# Fitting a minibinder to an Hpt domain

Our target is an Hpt domain-containing protein from Comamonadaceae. Hpt domains typically pass phosphoryl groups along bacterial signalling relays.

The target sequence is: MSTPQEQFRQFLESQRADYRHALPARLQQLQALWTAIDAGAAAPPLGELERLAHTLAGTAGTFGLREVGQAARALEALLAQAGEGGGPLTPGQRAEISRAVAALQDSPRD

We start from this 80-residue minibinder: SSKREEELWSLLMELASLLAEDPDKGSEAMRKLADFADKYEDGEITEEEAIEVLEDVKEIVEGNEKKVEVVKRIIKVLRQ

Predicted starting complex, target first:
């Protein structure tokens, strides 16, 4: 029989495992959204992509994925800057965002 | 101290479980609880510091009566 302290630690570890298990789907969603924006979908939903990056940046560190969180923060910053411009993304902005999305996708997940 | 410690950890587990029901919104509070637990186990936190962390958590979960009540119970145990 486990102690309440051991139960708390096991619960935290299970939450971290659940987050890791769900992470590929979140990253697939993020990639699909960027691909649509980059392909010139009707209105670039940068705000939705920024929201996904913000959520990853805010949650990944909590669940032990520091590198994922840092990469998500970097992407969020680029998206915020691009949104301030108010116009279409420049080729330079698209290249920077593409690299940040790739870096996030390649971040260690252990 | 054994009964007090068991009650503390049981309440922390209850709060963590409630926070996990909405992980996107509960993650900041959960991080504070995990950091608190690490320091508490290592003996690297005073009672006053521990209560301050739980007061911060209470503010984060303000508006959720159930979570606030569990936090208040934790603070009460810490003061025993």
């Amino acid at each position: 029989m486990s102690t309440p302290q051991e139960q708390f630690r096991q619960f935290l570890e299970s939450q971290r495992a659940d987050y890791r298990h769900a992470l590929p789907a979140r990253l697939q969603q993020l990639q699909a959204l960027w691909t649509a924006i980059d392909a010139g979908a009707a209105a670039p939903p940068l705000g939705e992509l920024e929201r996904l990056a913000h959520t990853l940046a805010g949650t990944a560190g909590t669940f032990g994925l520091r590198e994922v969180g840092q990469a998500a923060r970097a992407l969020e910053a680029l998206l915020a800057q691009a949104g301030e411009g108010g116009g279409p993304l420049t080729p330079g902005q698209r290249a920077e965002i593409s690299r940040a999305v790739a870096a996030l996708q390649d971040s260690p997940r252990d | 101290s054994s009964k007090r410690e068991e009650e503390l950890w049981s309440l922390l587990m209850e709060l963590a479980s409630l926070l996990a029901e909405d992980p996107d919104k509960g993650s900041e509070a959960m991080r504070k609880l995990a950091d608190f637990a690490d320091k508490y186990e290592d003996g690297e936190i005073t009672e006053e510091e521990a209560i301050e962390v739980l007061e911060d958590v209470k503010e984060i979960v303000e508006g959720n009566e159930k979570k606030v009540e569990v936090v208040k119970r934790i603070i009460k145990v810490l003061r025993q």

The site is mostly helical. On the target, one stretch runs from Pro4 to Gln15 and includes Phe8, Arg9, Phe11 and Leu12, while another runs from Thr55 to Phe63, and Arg26 also contributes. The binder meets this surface with its first two helices.

All structures and binding changes here are computed, and none has been confirmed by measurement. Each candidate is built on, and compared with, the best design so far, which we call the baseline.

## Binder position 30 and the first helix

We begin with Met30→His in the binder's second helix, where methionine rests against the target's Leu12 and Thr62. The candidate underperforms in silico by a wide margin. No reliable bound arrangement emerges, perhaps because a polar ring is a poor substitute for a flexible, greasy chain here. Methionine stays.

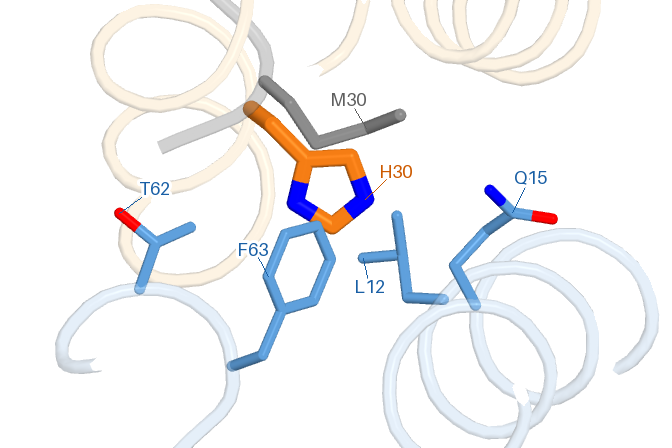
Met30→His beside Leu12, Gln15, Thr62 and Phe63, with the old side chain gray, the new one orange and target residues blue. The close-ups each come from a single predicted structure, whose polar contacts are dashed; the discussion ignores those that don't recur across predictions.

Now consider Met13→Trp, on the first helix, where methionine touches the target's Phe8 and Phe11. Computed binding is essentially unchanged. Tryptophan keeps both partners and reaches the target's Gln7, so there seems to be room for a large ring but little reward for it. We keep the baseline.

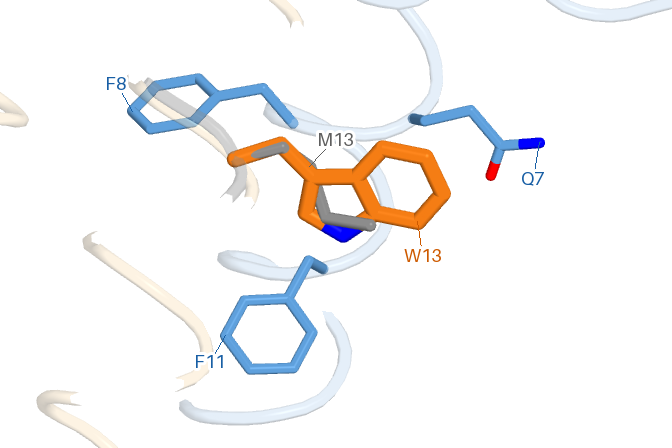
Met13→Trp with the target's Gln7, Phe8 and Phe11.

Next comes Trp9→Phe + Met13→Leu. The tryptophan lies against the target's Pro4, Gln5 and Phe8, and the methionine against Phe8 and Phe11. This is a predicted gain, and it becomes the baseline. Both new residues keep the old partners, so the contacts alone don't explain it. More compact hydrophobic side chains may fit more neatly, but we can't divide the credit.

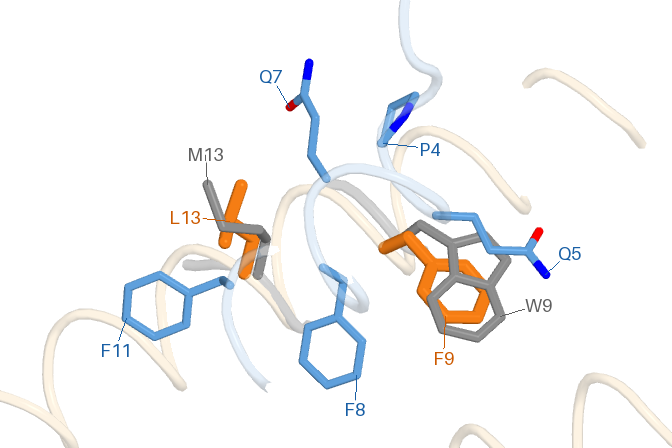
Trp9→Phe + Met13→Leu with the target's Pro4, Gln5, Gln7, Phe8 and Phe11.

Along the same helix, we try Glu6→Val + Ser17→Tyr + Ala20→Gln. Glutamate touches the target's Pro4, serine only grazes Phe11, and alanine sits against Phe11 and Gln15. Computed binding goes down sharply, and we discard the candidate. The complex can't be modelled with confidence. Larger residues at 17 and 20 might crowd the target's Phe11, although no mutation is isolated.

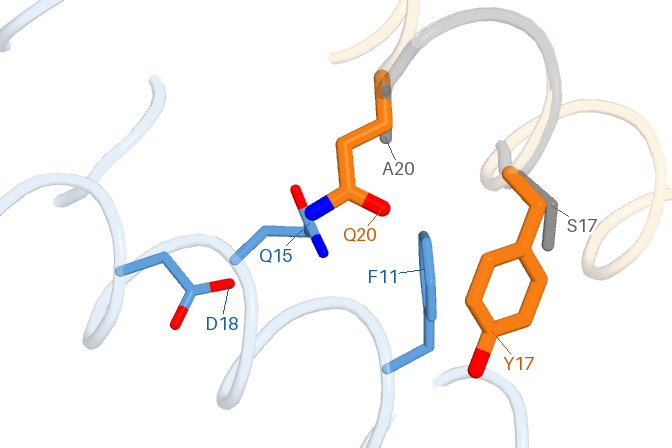
Ala20→Gln + Ser17→Tyr, laid onto the earlier pose, near the target's Phe11, Gln15 and Asp18.

## Across the site, from the target's Pro4 to Phe63

Take Glu6→Asp + Pro23→Ile + Ser27→Ala. Glutamate meets the target's Pro4, and proline brushes Thr59 and Phe63. Serine lies against Thr59 and Thr62, with a hydrogen bond to the Gly58 backbone and a backbone hydrogen bond to Thr62.

The candidate outperforms in silico, so all three mutations carry forward. Aspartate still touches the target's Pro4, and isoleucine now settles against Phe63. Alanine gives up the Gly58 bond but keeps the other contacts. The binder's Asp38 also recovers a salt bridge to the target's Arg9, seen in the starting design. Hydrophobic cover for Phe63 is a plausible reason for the gain, though it isn't tested alone.

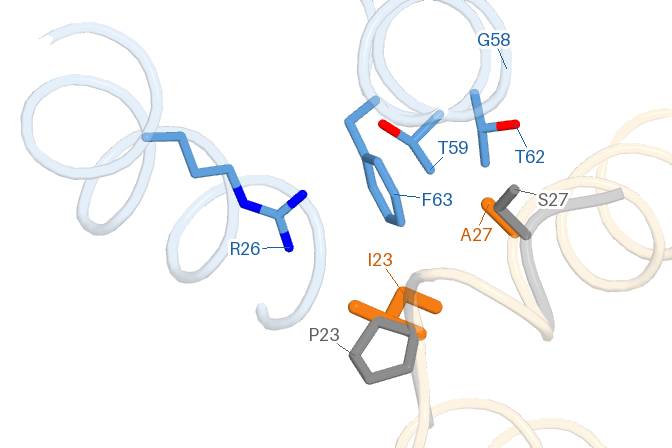
Ser27→Ala + Pro23→Ile with the target's Arg26, Gly58, Thr59, Thr62 and Phe63.

What about Phe9→Ile + Met30→Leu? Phenylalanine covers the target's Pro4, Gln5 and Phe8, while methionine touches Leu12 and Thr62. We get a large predicted loss, and the baseline stands. There is no dependable pose to inspect. Both replacements are hydrophobic, which suggests that shape matters at one or both positions.

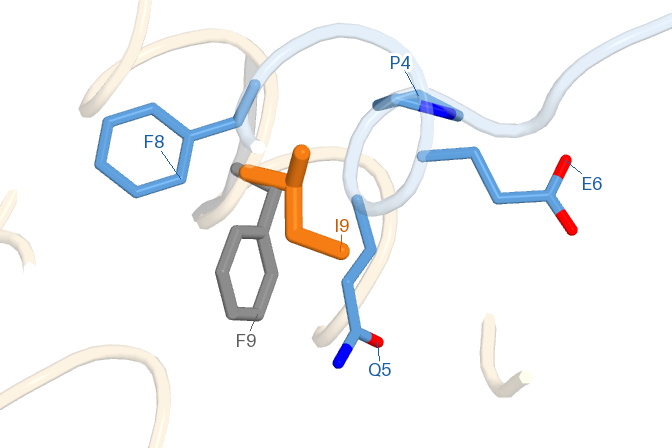
Phe9→Ile, laid onto the earlier pose, near the target's Pro4, Gln5, Glu6 and Phe8.

In Phe9→Tyr + Leu12→Met + Ala16→Leu, all three original binder residues touch the target's Phe8. Phenylalanine also meets Pro4 and Gln5, and alanine meets Phe11. This candidate badly underperforms in silico and is set aside. Its placement on the target is uncertain. Leucine may be too bulky for the space that alanine occupies, but the other mutations could contribute.

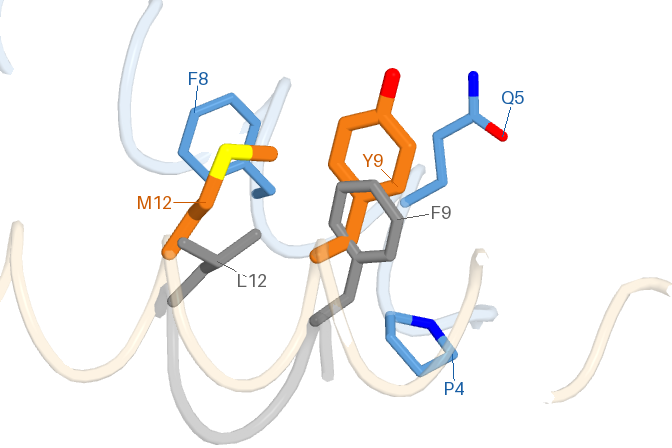
Phe9→Tyr + Leu12→Met with the target's Pro4, Gln5 and Phe8.

We move to Asp6→Leu + Phe9→Gln + Arg31→Ser. Aspartate contacts the target's Pro4, phenylalanine spans Pro4, Gln5 and Phe8, and arginine leans on Thr62. The predicted loss is large, so none is kept. Again, no convincing complex forms. Trading an aromatic face for a polar amide could leave the target's Phe8 poorly covered, and serine may be too short to reach Thr62.

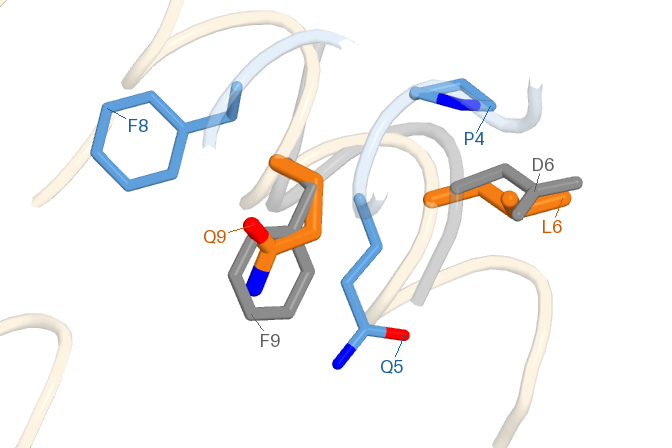
Phe9→Gln + Asp6→Leu with the target's Pro4, Gln5 and Phe8.

On the second helix, we try Asp24→Leu + Glu28→Gln. Aspartate forms a salt bridge with the target's Arg26 and touches Thr55, while glutamate hardly reaches Thr62. Computed binding goes down steeply, and the baseline is retained. The model gives no trustworthy pose. Leucine cannot pair with arginine, making the missing salt bridge the likelier cause, though two negative charges disappear together.

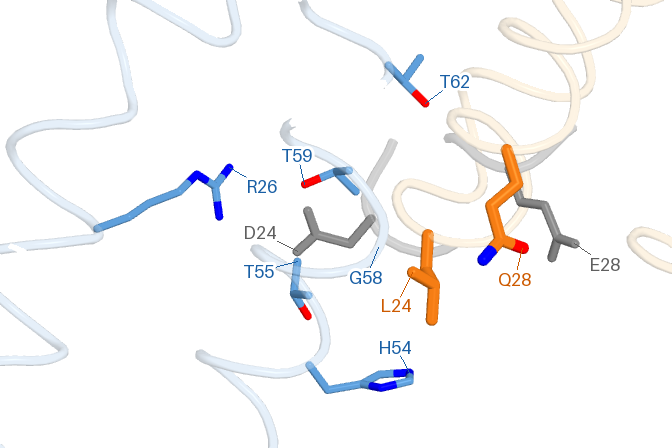
Asp24→Leu + Glu28→Gln with the target's Arg26, His54, Thr55, Gly58, Thr59 and Thr62.

## Around the target's Leu12, Arg9 and Gln5

Here is a single mutation, Ala34→Ile, at a second-helix residue that only skims the target's Arg9 and Leu12. Computed binding goes up, and we have a new baseline. Isoleucine rests against the target's Leu12, probably filling space that alanine leaves open. Other contacts shift too. The binder's Leu13 gains the target's Gln7, its Met30 loses Leu12, and its Ala27 stops packing against Thr62 while keeping the backbone hydrogen bond.

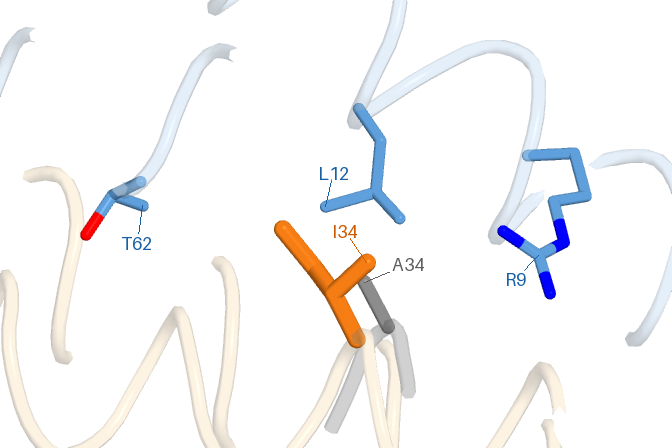
Ala34→Ile with the target's Arg9, Leu12 and Thr62.

Now we test Phe9→Tyr by itself, at the ring that meets the target's Pro4, Gln5 and Phe8. The candidate is about level in silico, and phenylalanine stays. Tyrosine keeps those partners, although the binder's Leu13 and Glu41 lose their packing on the target's Gln7 and Gln5, respectively. The hydroxyl seems tolerated. That points to Leu12→Met or Ala16→Leu in the earlier tyrosine candidate, with the caveat that the baseline has since changed.

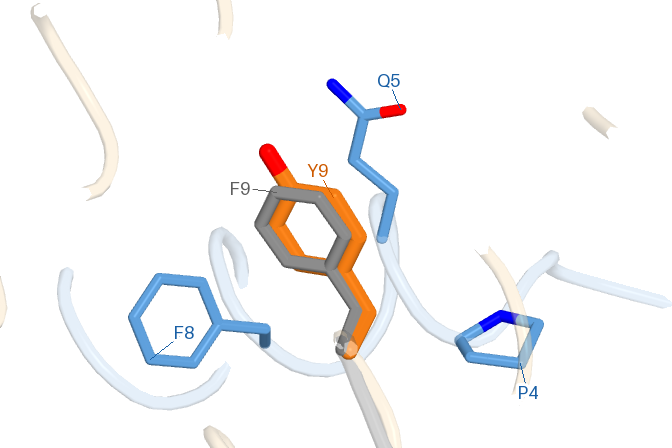
Phe9→Tyr with the target's Pro4, Gln5 and Phe8.

Then there is Glu41→Ala. This glutamate touches and hydrogen-bonds to the target's Gln5 and makes a salt bridge with Arg9. We see no clear predicted change, so glutamate remains. Alanine barely reaches Gln5, and the binder's Leu13 slips off the target's Gln7. Why so little cost? Water may compete for these polar contacts, and the binder's Asp38 is still there to pair with Arg9.

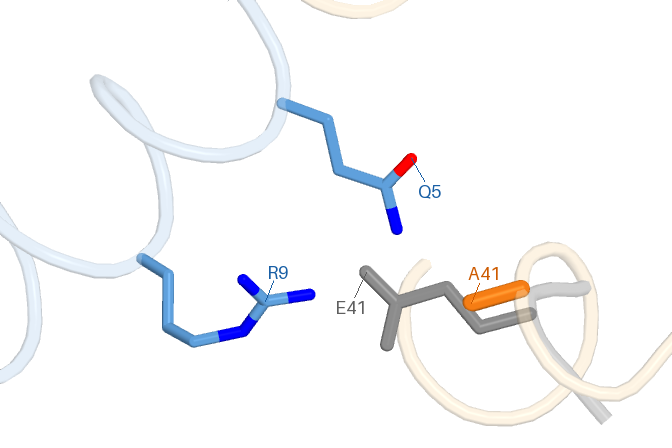
Glu41→Ala with the target's Gln5 and Arg9.

## The Pro4 end of the site and the flanking contacts

Consider Asp6→Val + Phe9→His + Ile23→His. Aspartate touches the target's Pro4, phenylalanine covers Pro4, Gln5 and Phe8, and isoleucine meets Phe63. The result is a large predicted loss, and we stay with the baseline. Valine keeps Pro4, but the binder's His9 loses Phe8, and its His23 leaves Phe63 and only grazes Gln15. Losing hydrophobic contact with these target rings is a likely explanation.

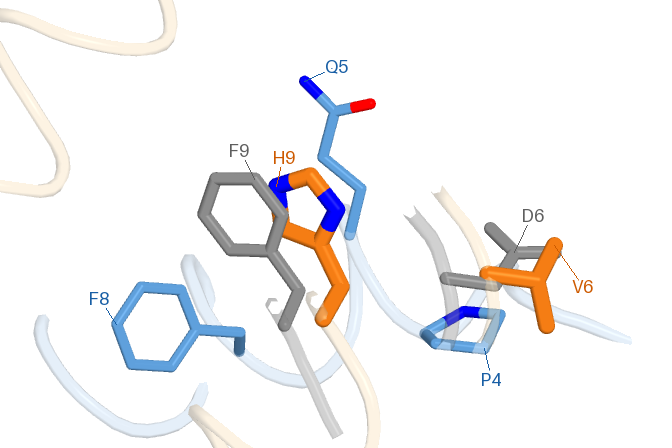
Phe9→His + Asp6→Val with the target's Pro4, Gln5 and Phe8.

Asp6→Glu restores the starting residue at a position that touches the target's Pro4. Computed binding holds steady, and we keep aspartate. Glutamate makes the same contact, so either acid appears to serve. The earlier three-mutation gain therefore probably came from position 23, position 27 or both.

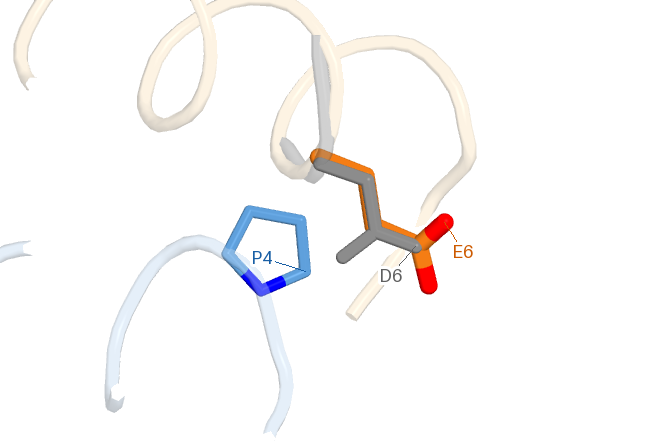
Asp6→Glu beside the target's Pro4.

Next we take Leu13→Ala + Ile34→Met + Asp38→Thr. Leucine touches the target's Gln7, Phe8 and Phe11, isoleucine touches Leu12, and aspartate pairs with Arg9. The candidate underperforms heavily in silico and is dropped. Alanine retains only Phe8, and threonine makes no stable contact with the target. Methionine keeps Leu12 and adds Phe63, so the lost packing at 13 and the lost salt bridge at 38 are the more likely causes.

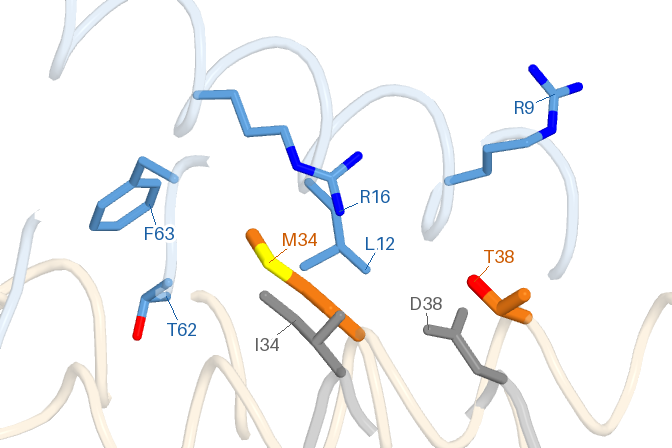
Ile34→Met + Asp38→Thr with the target's Arg9, Leu12, Arg16, Thr62 and Phe63.

We turn to Phe9→Leu + Asp24→Ala + Glu41→Lys. Phenylalanine sits against the target's Pro4, Gln5 and Phe8, aspartate against Arg26 and Thr55, and glutamate against Gln5 and Arg9. Computed binding goes far down, leaving the baseline in place. No credible bound pose is found. The candidate removes an aromatic ring and the Arg26 salt bridge, and it may put a positive charge near the target's Arg9. Any of these could hurt.

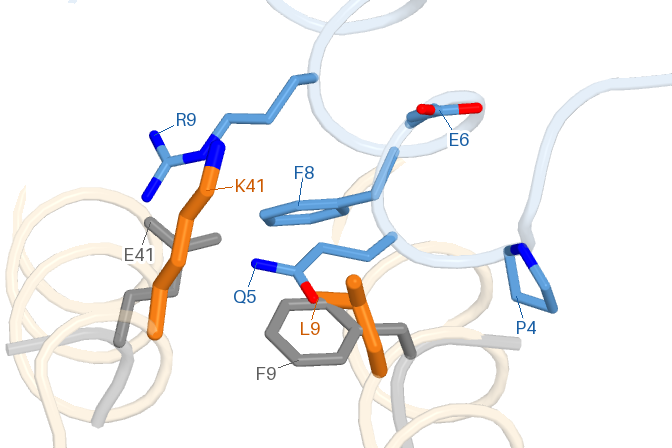
Phe9→Leu + Glu41→Lys, laid onto the earlier pose, near the target's Pro4, Gln5, Glu6, Phe8 and Arg9.

## What the target wants from a binder

The best design carries Glu6→Asp + Trp9→Phe + Met13→Leu + Pro23→Ile + Ser27→Ala + Ala34→Ile. It outperforms the start in silico by a wide margin, and its interface is modelled with confidence.

Its sequence is: SSKREDELFSLLLELASLLAEDIDKGAEAMRKLIDFADKYEDGEITEEEAIEVLEDVKEIVEGNEKKVEVVKRIIKVLRQ

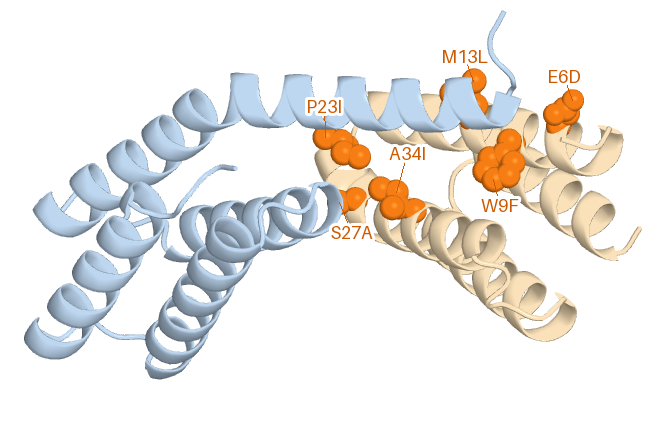
The final complex, with the target pale blue, the binder pale orange and side chains that differ from the start as orange spheres.

The predictions favor hydrophobic cover for the target's Phe8, Phe11, Leu12 and Phe63. On the binder's first helix, that means phenylalanine or tyrosine at 9 and a substantial hydrophobic residue such as leucine at 13, with Leu12 retained and alanines at 16 and 20. On the second, it means isoleucine at 23, a small residue at 27 against the target's threonines, methionine at 30 and isoleucine at 34. That last choice is the only gain traced to a single mutation.

The predictions also favor keeping the binder's Asp24 and Asp38 opposite the target's Arg26 and Arg9, although neither is tested alone. The binder's Glu41 appears dispensable, and either acid works at 6.

As for what to avoid, histidine at binder position 30 gives a large predicted loss by itself. The other warnings come from combined mutations and are less certain: aliphatic or small polar residues at 9, alanine at 13, added bulk at 16, 17 or 20, histidine at 23, and removal of the aspartates that face the target's arginines.